Seating a nanobody on a greasy groove with charged edges

The chemical problem here is a mixed surface. The target is a DUF167 domain-containing protein from Anaerolinea thermolimosa, and the site offers a greasy patch (I20, V36 and I42 from strands, V96 and I100 from a helix) bordered by polar and charged residues such as E38, N39, E83, K84, E94 and Q97. A binder has to fill the first without stranding charge there, and still satisfy the second. The binder is a nanobody, a single antibody domain that makes contact mostly through three loops, CDR1, CDR2 and CDR3. Everything below, structures and binding outcomes alike, comes out of a structure prediction model; nothing was measured at the bench. Residues are numbered straight along each chain as shown, not by an antibody scheme.

Target sequence: MKMRKNKASRFHDGQAGAAITVSVTQNASRNEIHAVQENGLIEVRLTEKNPGRVNEALLAFLGGILGGAAHPLEIVAGIQSSEKLVTILGLSAEQVQEKILAQIPHQ

Starting binder sequence: QVQLQESGGGLVQAGGSLRLSCAASGSSFSALAMGWYRQAPGKQREFVAISFGKLTELAGSVKGRFTISRDNAKNTVYLQMNSLEPEDTAVYYCNVLRGFFRYWGQGTQVTVSA

The predicted pose of the binder on its target:
């Protein structure tokens, strides 16, 4: 299988998108953003138990936070890892930061 | 503010090797993801390699020939390029994601002669 079919513009160009790094814990009691580390790594917990469905569950969960279909998301690194790099089209880094941090009640 | 300095480019014959370095400078720096992209004349910039935590990923076209590593104490990422081919000729750009923000270097030229 080809490693990546997606165009380089999603990650490298930066013109229309932002990028985030996430660490996924599956089989959790609820879907949530648990914390954001000082370096920006986002700790995400998902109820999904099946490792083969985790990426879809992650993108659905983040999509709900970041504006749904209007802002397509893609996992560009870490497809087989709990730590993943995700790009978001159509939002600035500042907008993504604001939306993610709003999910953490105790700042 | 993050500033990136690439080095290690140059001219090499096919089959040869080069090692690229990208040092990040600024006040306090802790990069989550550091990586390499390249752009050949007339083409779009393309992904080459990324290092993120213990994760490394390489583009299919360079897998087996290139390796990426990093020295977090020096805020430096390296791209070891072996078995170079003329198709690897490009300007190589360092990229760093810190927090929610991406930073790019100015690029270093790699030229592989037949």
């Amino acid at each position: 299988m080809k490693m990546r079919k997606n165009k380089a513009s999603r990650f490298h160009d930066g013109q229309a998108g932002a990028a985030i790094t996430v660490s996924v814990t599956q089989n959790a009691s609820r879907n949530e953003i648990h914390a954001v580390q000082e370096n920006g790594l986002i700790e995400v917990r998902l109820t999904e138990k099946n490792p083969g469905r985790v990426n879809e569950a992650l993108l659905a969960f983040l999509g709900g936070i970041l504006g749904g279909a209007a802002h397509p998301l893609e996992i560009v690194a870490g497809i087989q890892s709990s730590e993943k790099l995700v790009t978001i089209l159509g939002l600035s880094a500042e907008q993504v930061q604001e939306k993610i941090l709003a999910q953490i009640p105790h700042q | 503010q993050v500033q990136l300095q690439e080095s290690g480019g140059g001219l090499v014959q096919a089959g040869g090797s080069l090692r690229l370095s990208c040092a990040a400078s600024g006040s306090s720096f802790s990069a989550l993801a550091m990586g390499w992209y390249r752009q050949a004349p007339g083409k779009q910039r393309e992904f080459v390699a990324i290092s993120f935590g213990k994760l490394t990923e390489l583009a299919g076209s360079v897998k087996g020939r290139f390796t990426i590593s990093r020295d977090n104490a020096k805020n430096t990422v390296y791209l070891q390029m072996n078995s170079l081919e003329p198709e690897d000729t490009a300007v190589y750009y360092c990229n760093v994601l810190r927090g929610f923000f991406r930073y790019w270097g100015q690029g270093t030229q790699v030229t592989v002669s037949a």

The first design carries two swaps, L55R in CDR2 and G99E in CDR3. In the starting binder, L55 rests against target A77 and G78, while G99 pairs backbone to backbone with target N39. Owing to L55R and G99E, the modelled complex weakens greatly, so the start remains the running best. R55 now hydrogen-bonds to target S81, and E99 keeps the backbone pairing while its side chain lies against N39 and G40. One likely factor is the new negative charge at 99, next door to the target's own E38.

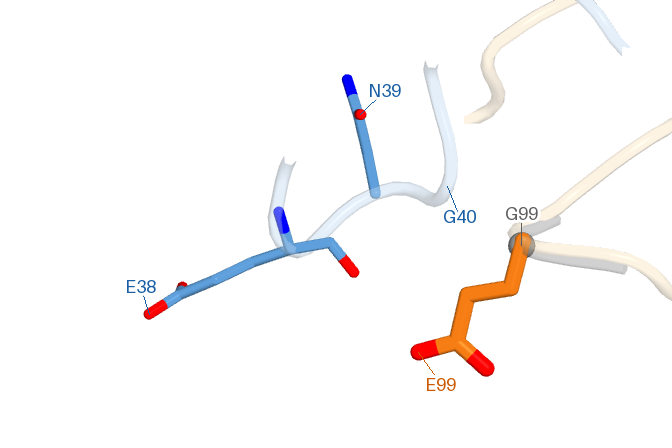
Close-up of the G99E swap with target residues E38, N39 and G40, the old side chain in gray, the new one in orange and the target in blue. The close-ups each come from a single predicted structure, whose polar contacts are dashed; the text goes by what most predictions agree on, which may be fewer bonds.

Next come three swaps on the starting binder: A31I and L32G in CDR1, and L55T in CDR2. A31 has no steady contact with the target, L32 lies against T21, N39, G40 and L41, and L55 sits on A77 and G78. In this model, the trio appears to leave the binder better at binding the target, and all three swaps are carried forward. I31 and G32 only graze target N39, but T55 hydrogen-bonds to E83 through both side chain and backbone. That polar match to a charged residue may help, though no variant separates it from the CDR1 swaps.

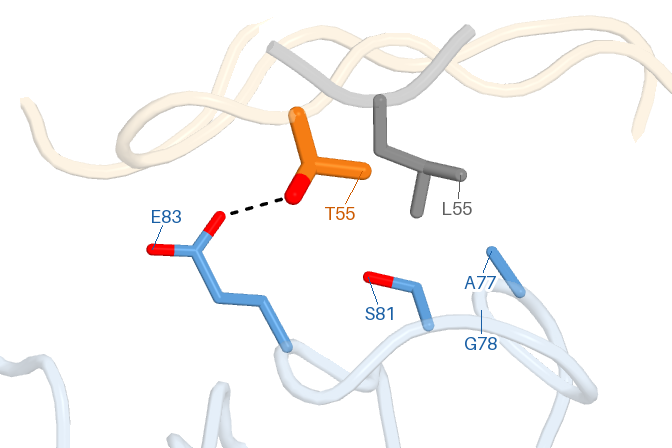
Close-up of the L55T swap with target residues A77, G78, S81 and E83.

The next design puts G53A, L97K and F100Y on the running best. G53 in CDR2 just grazes target E83. In CDR3, L97 lies against A19 and I20, and F100 fills the greasy patch, touching I20, V36, I42, V96, Q97 and I100. Together the swaps appear to impair predicted binding to the target severely, and none is kept. The model doesn't settle on a pose it trusts, so there are no new contacts to read. A plausible reason is the lysine's charge, placed where a leucine had greasy neighbors.

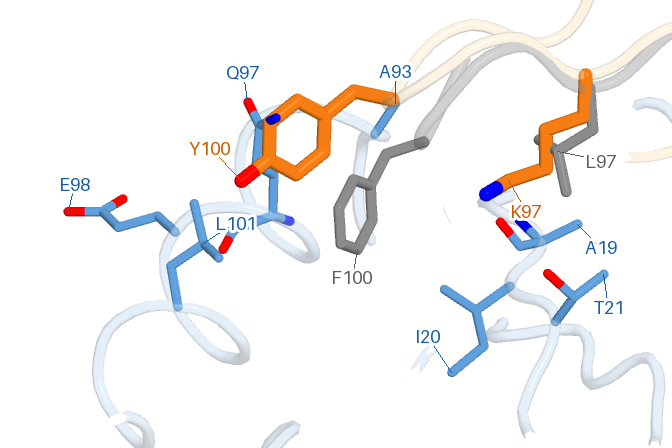
Close-up of F100Y and L97K, with the variant laid onto the earlier design's pose, near target residues A19, I20, A93 and Q97.

Then G32L, I50H and E57Q arrive together. G32 grazes target N39, I50 in CDR2 lies against L85, and E57, also in CDR2, lies against A77. Owing to this set, the predicted complex weakens greatly, and the running best stands. L32 regains contact with T21, N39 and L41, while H50 and Q57 hold the same neighbors as before. Elsewhere, S30 loses N39 and K54 loses its backbone hydrogen bond to E83. Histidine is more polar than isoleucine, which may suit L85 poorly, but the three swaps can't be told apart.

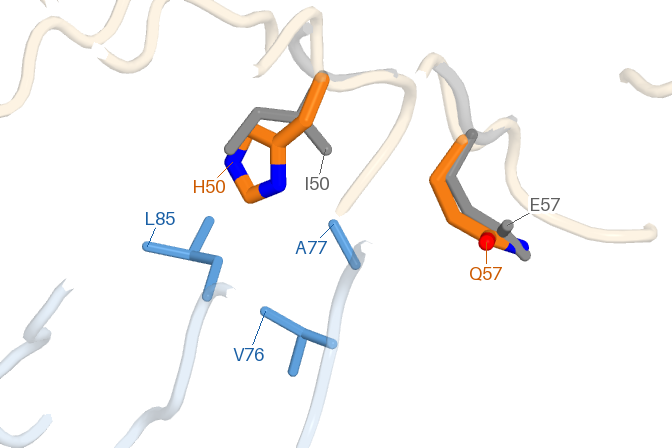
Close-up of E57Q and I50H, with the old binder laid onto the new pose, near target residues V76, A77 and L85.

The next pair is F52D in CDR2 and R102M in CDR3. F52 lies against target T21, E83 and K84; the side chain of R102 hydrogen-bonds to the backbone of G17 and rests on A19. In this model, the pair appears to leave the binder far worse at binding the target, and neither swap is kept. Again the predicted pose is too uncertain to interpret. A likely contributor is that aspartate offers a small charged group where phenylalanine offered a broad greasy surface.

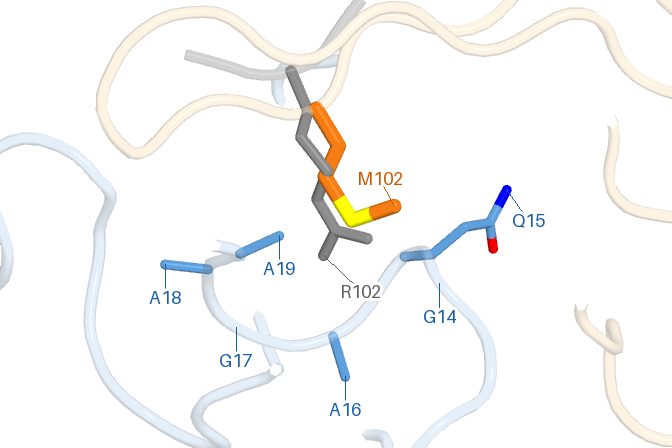
Close-up of R102M, with the variant laid onto the earlier design's pose, near target residues Q15, A16, G17 and A19.

Position 52 comes up again with its neighbor: F52M and G53E. As before, F52 touches target T21, E83 and K84, and G53 grazes E83. The two swaps appear to improve predicted binding to the target, and both join the running best. M52 keeps all three of the phenylalanine's neighbors, so a flexible greasy side chain seems to serve there. E53 makes a backbone hydrogen bond to E83 even though its side chain brings a like charge close to that residue. L97 also picks up T21. How the gain divides between the two swaps is unknown.

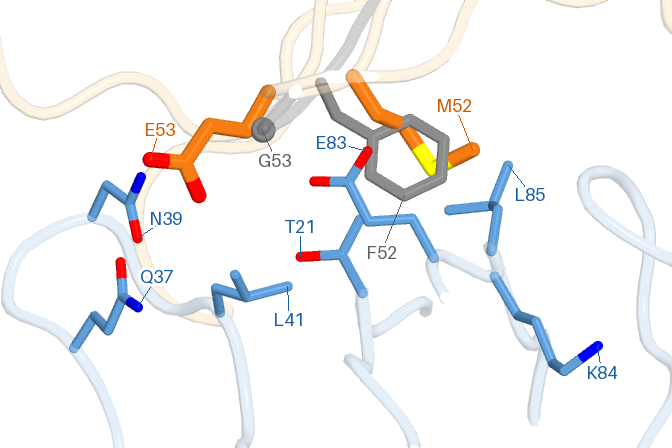
Close-up of F52M and G53E with target residues T21, E83, K84 and L85.

Now two CDR3 swaps, F100G and R102P. F100 still occupies the patch formed by I20, V36, I42, V96 and I100, with Q97 beside it, and R102 rests on target A19. Owing to F100G and R102P, the modelled complex weakens greatly, and both are dropped. G100 has only glancing contact with A19, G40 and A93, and P102 with A19 and A93. L97 loses I20 and T21, and G99 loses its pairing with N39. Glycine has no side chain to fill the greasy patch, which probably accounts for much of this.

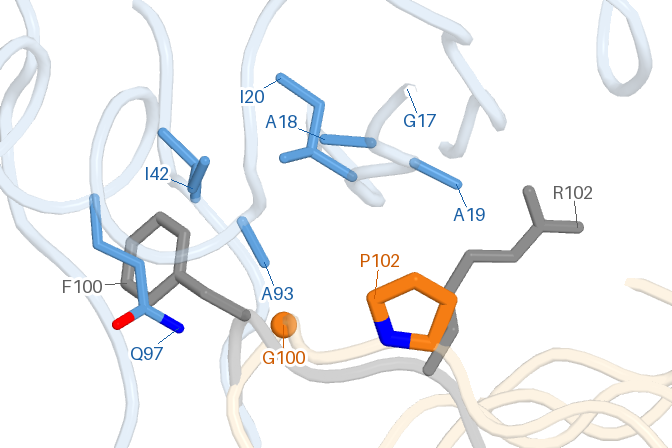
Close-up of F100G and R102P with target residues A19, I20, I42, A93 and Q97.

A33I in CDR1 and F100I make up the next design. A33 just reaches target T21, and F100 sits in the greasy patch as described. In this model, the two swaps appear to leave the binder much worse at binding the target, and the running best is unchanged. The pose is a different one: I33 lies against H12 and L85, while I100 touches V36, G40, I42, Q97, I100 and L101 and gains backbone hydrogen bonds to G40 and Q97. On paper those contacts look generous, so they don't explain the drop. Isoleucine is smaller than phenylalanine and not aromatic, which may matter.

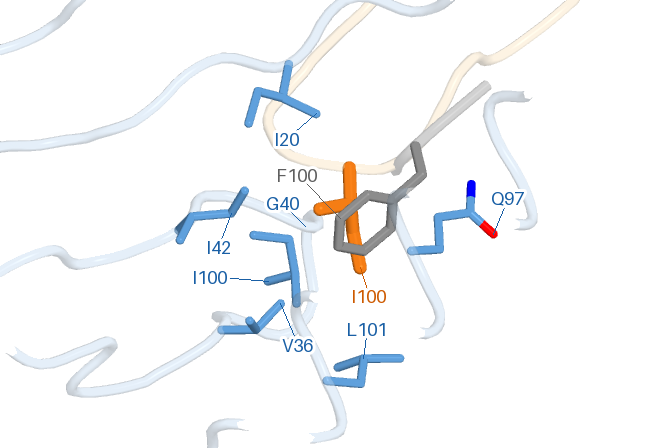
Close-up of F100I with target residues I20, V36, I42, Q97 and I100.

The next three swaps are S30T in CDR1 and L97T and Y103H in CDR3. S30 touches target E38 and N39, L97 lies against A19, I20 and T21, and Y103 has no steady contact. This set appears to impair predicted binding to the target badly, and nothing is carried forward. T30 keeps only N39, T97 only brushes T21, and H103 remains without a partner. M52 also loses T21. The smaller, more polar threonine at 97 probably covers the greasy neighbors less well, though the other two swaps could contribute.

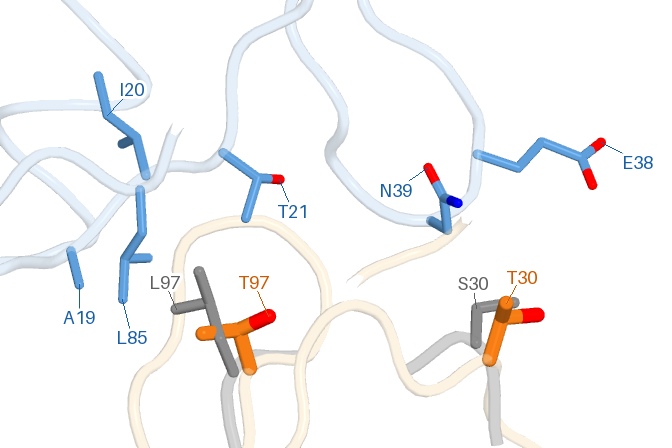
Close-up of L97T and S30T with target residues A19, I20, T21, E38 and N39.

L97Q and F100Y come next, at two CDR3 positions whose contacts are now familiar: A19, I20 and T21 for L97, and the greasy patch plus Q97 for F100. Owing to these swaps, the predicted complex weakens greatly, and the running best holds. The pose moves. Q97 of the binder now lies against target L85, and Y100 against A16, G17, A18, T87 and L89, away from its old pocket. Both replacements are more polar than the originals, a reasonable suspect at a greasy site.

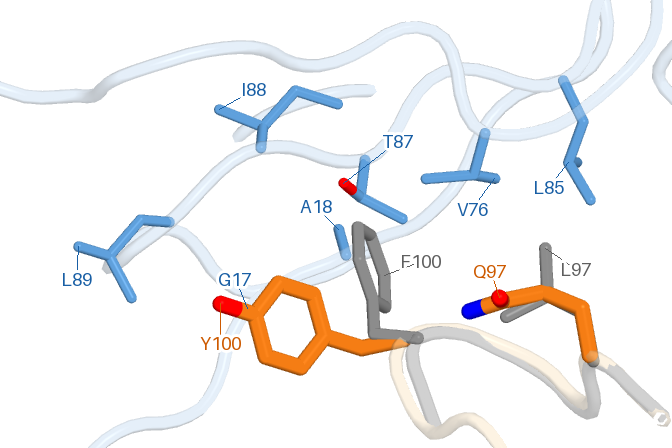
Close-up of F100Y and L97Q, with the old binder laid onto the new pose, near target residues G17, A18, L85, T87 and L89.

One swap in each loop follows: I31T, E57G and G99R. I31 grazes target N39, E57 touches A77 and hydrogen-bonds through its side chain to the backbone of G78, and G99 pairs with N39. In this model, the three appear to leave the binder no better or worse at binding the target, so the running best stays as it was. T31 still grazes N39, and G57 keeps only a faint touch on A77. R99 keeps the N39 pairing, touches G40, and its side chain hydrogen-bonds to the backbone of Q37 and E38. Those new bonds may offset the one lost at 57.

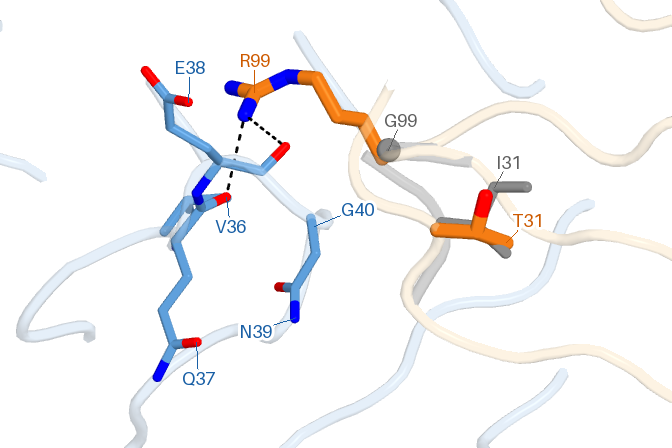
Close-up of G99R and I31T with target residues Q37, E38, N39 and G40.

S30N and E57D are the next pair. S30 touches target E38 and N39; E57 rests on A77 and bonds to the backbone of G78. The two swaps appear to improve predicted binding to the target, and both are carried forward. N30 and D57 reproduce the old contacts exactly, so the contacts don't explain the gain. What can be said is that both swaps are chemically gentle: a polar residue stays polar, and an acid stays an acid.

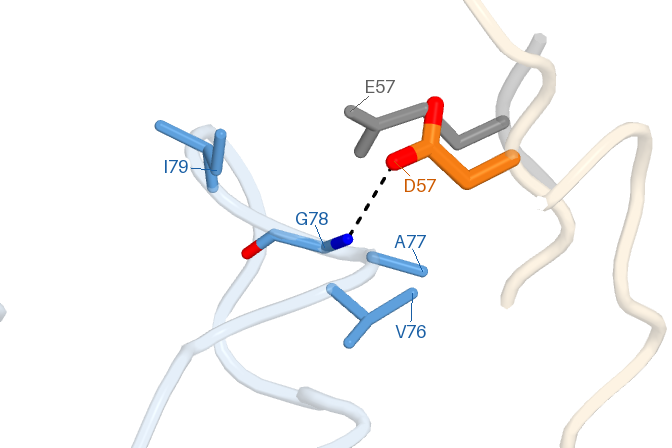
Close-up of E57D with target residues V76, A77, G78 and I79.

The next design has G32Q in CDR1 and M52H in CDR2. G32 only grazes target N39, while M52 lies against T21, E83 and K84. Owing to G32Q and M52H, the modelled complex weakens greatly, and neither is retained. The model gives no pose worth trusting. Histidine is more polar than the methionine or the earlier phenylalanine at 52, which may be part of it, but Q32 can't be ruled out.

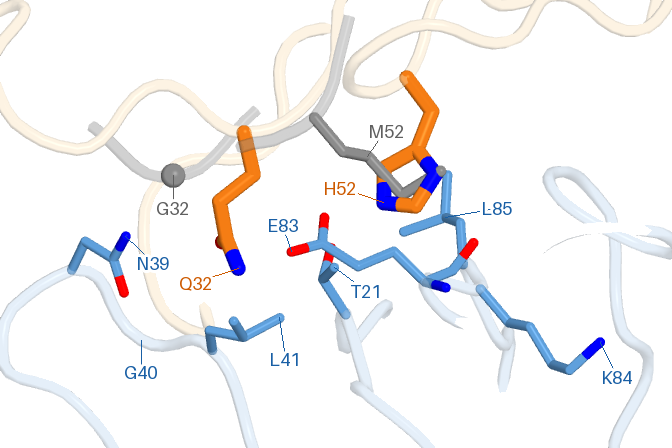
Close-up of M52H and G32Q with target residues T21, N39, E83 and K84.

F100D and R102H follow in CDR3. F100 fills the greasy patch; the side chain of R102 hydrogen-bonds to the backbone of target A16 and G17 and rests on A19. In this model, the pair appears to leave the binder far worse at binding the target, and both are dropped. D100 reaches only Q97, by a hydrogen bond, and H102 bonds to the backbone of A19. The G99 pairing with N39 disappears, as do F101's contacts with A93 and E94. A negative charge facing a greasy patch is the likeliest trouble.

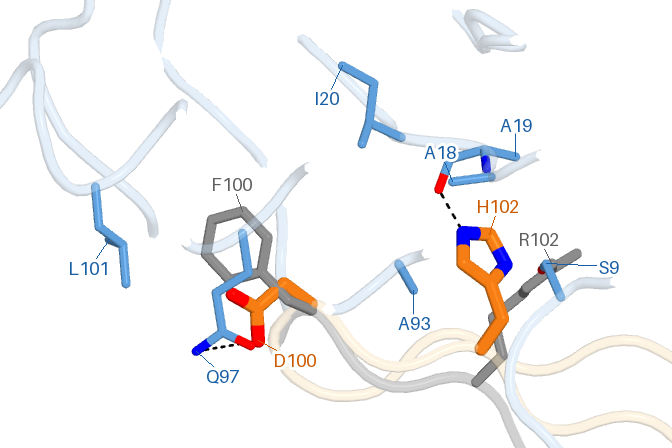
Close-up of F100D and R102H with target residues A18, A19, I20, A93 and Q97.

Then G32I, D57L and F101L. G32 grazes target N39, D57 rests on A77 and bonds to the backbone of G78, and F101 in CDR3 lies against A93 and E94. The three appear to impair predicted binding to the target severely, and the running best is untouched. I32 gains T21, N39 and L41, L57 keeps A77 but not the bond to G78, and L101 has only slight contact with A93 and E94. M52 also loses T21. Replacing an aromatic ring with a smaller side chain at 101 may contribute, but three swaps are tangled here.

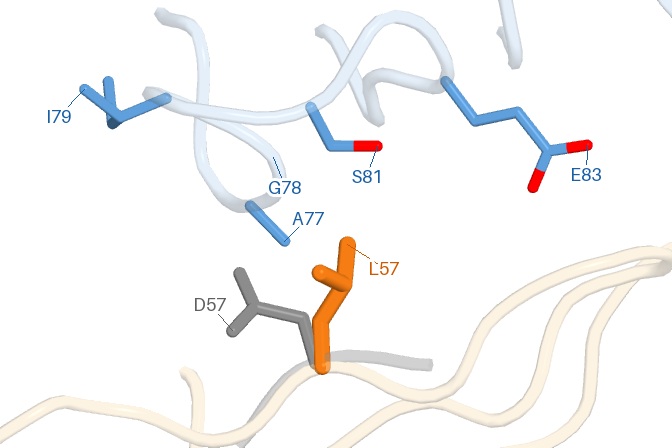
Close-up of D57L with target residues A77, G78, I79 and S81.

L97T returns, this time with F101M. L97 covers target A19, I20 and T21, and F101 lies against A93 and E94. Owing to L97T and F101M, the predicted complex weakens greatly, and both are set aside. T97 has no steady contact left, and M101 only skims A93 and E94. The likely reason is lost greasy surface at two neighboring parts of CDR3.

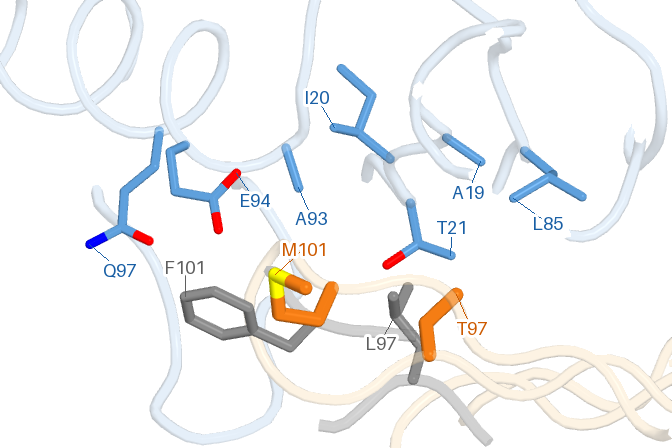
Close-up of F101M and L97T with target residues A19, I20, T21, A93 and E94.

K54R in CDR2 and R102S in CDR3 form another pair. K54 touches target E83 and hydrogen-bonds to it through its backbone; R102 bonds to the backbone of A16 and G17 and rests on A19. In this model, the pair appears to leave the binder no better or worse at binding the target, so the running best is kept. R54 retains the backbone bond. S102 gives up all of R102's contacts and touches F11 instead, while Q44 gains D13. The contacts don't show why so little changes.

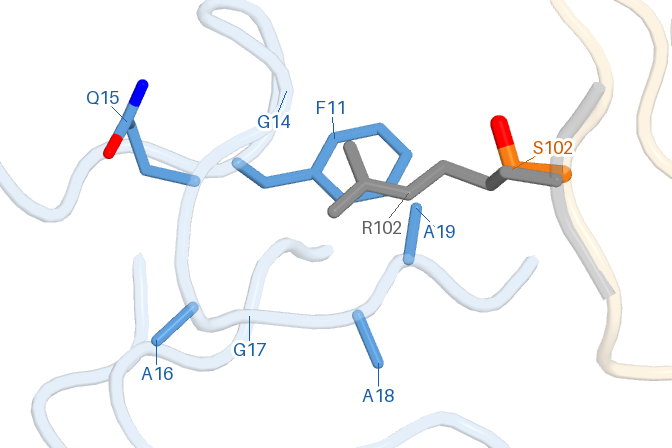
Close-up of R102S with target residues F11, Q15, A16, G17 and A19.

The overall best is therefore the starting binder plus S30N, A31I, L32G, F52M, G53E, L55T and E57D, predicted to bind far better than the start.

Final binder sequence: QVQLQESGGGLVQAGGSLRLSCAASGSSFNIGAMGWYRQAPGKQREFVAISMEKTTDLAGSVKGRFTISRDNAKNTVYLQMNSLEPEDTAVYYCNVLRGFFRYWGQGTQVTVSA

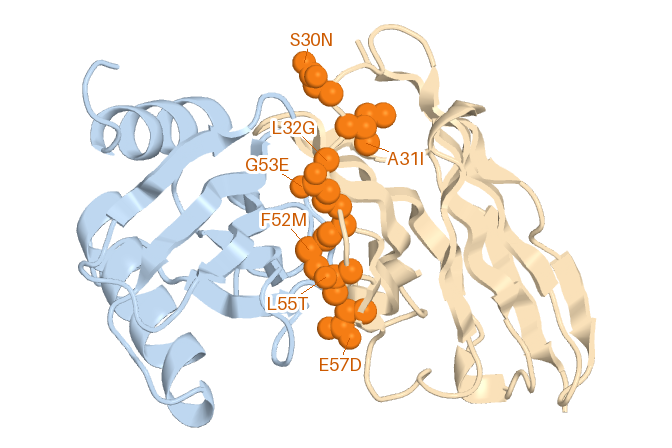
The whole final complex, with the target in pale blue, the binder in pale orange and the side chains that differ from the start as orange spheres.

What does this target want from a binder? The predictions favor a greasy CDR3 first. F100 belongs in the patch of I20, V36, I42, V96 and I100; tyrosine, glycine, isoleucine and aspartate there all come with large predicted losses. L97 over A19, I20 and T21 fares the same way against lysine, threonine and glutamine, as does F101 beside A93 and E94 against leucine and methionine. Every one of those swaps had company, so the pattern is suggestive, not proof for any single position.

In CDR2, position 52 seems to want a greasy side chain, with methionine favored and aspartate or histidine best avoided. Around E83, T55 and the backbones of positions 53 to 55 supply hydrogen bonds, and E53 is tolerated despite its charge. At 57 a short acid sits in the best design, yet glycine passes without a predicted loss when R99 is present, so the acid looks helpful, not essential. In CDR1, the favored combination has N30 by E38 and N39 and a glycine at 32; larger residues reintroduced at 32 appear only in designs that do much worse, always with other swaps.

Some positions look forgiving. R102 makes good contacts, but serine there, alongside K54R, costs nothing in the model. At 99, arginine is tolerated beside E38, while glutamate appears only in a much weaker design. The predictions favor keeping charge and extra polarity out of the greasy center, and spending polar groups at the rim.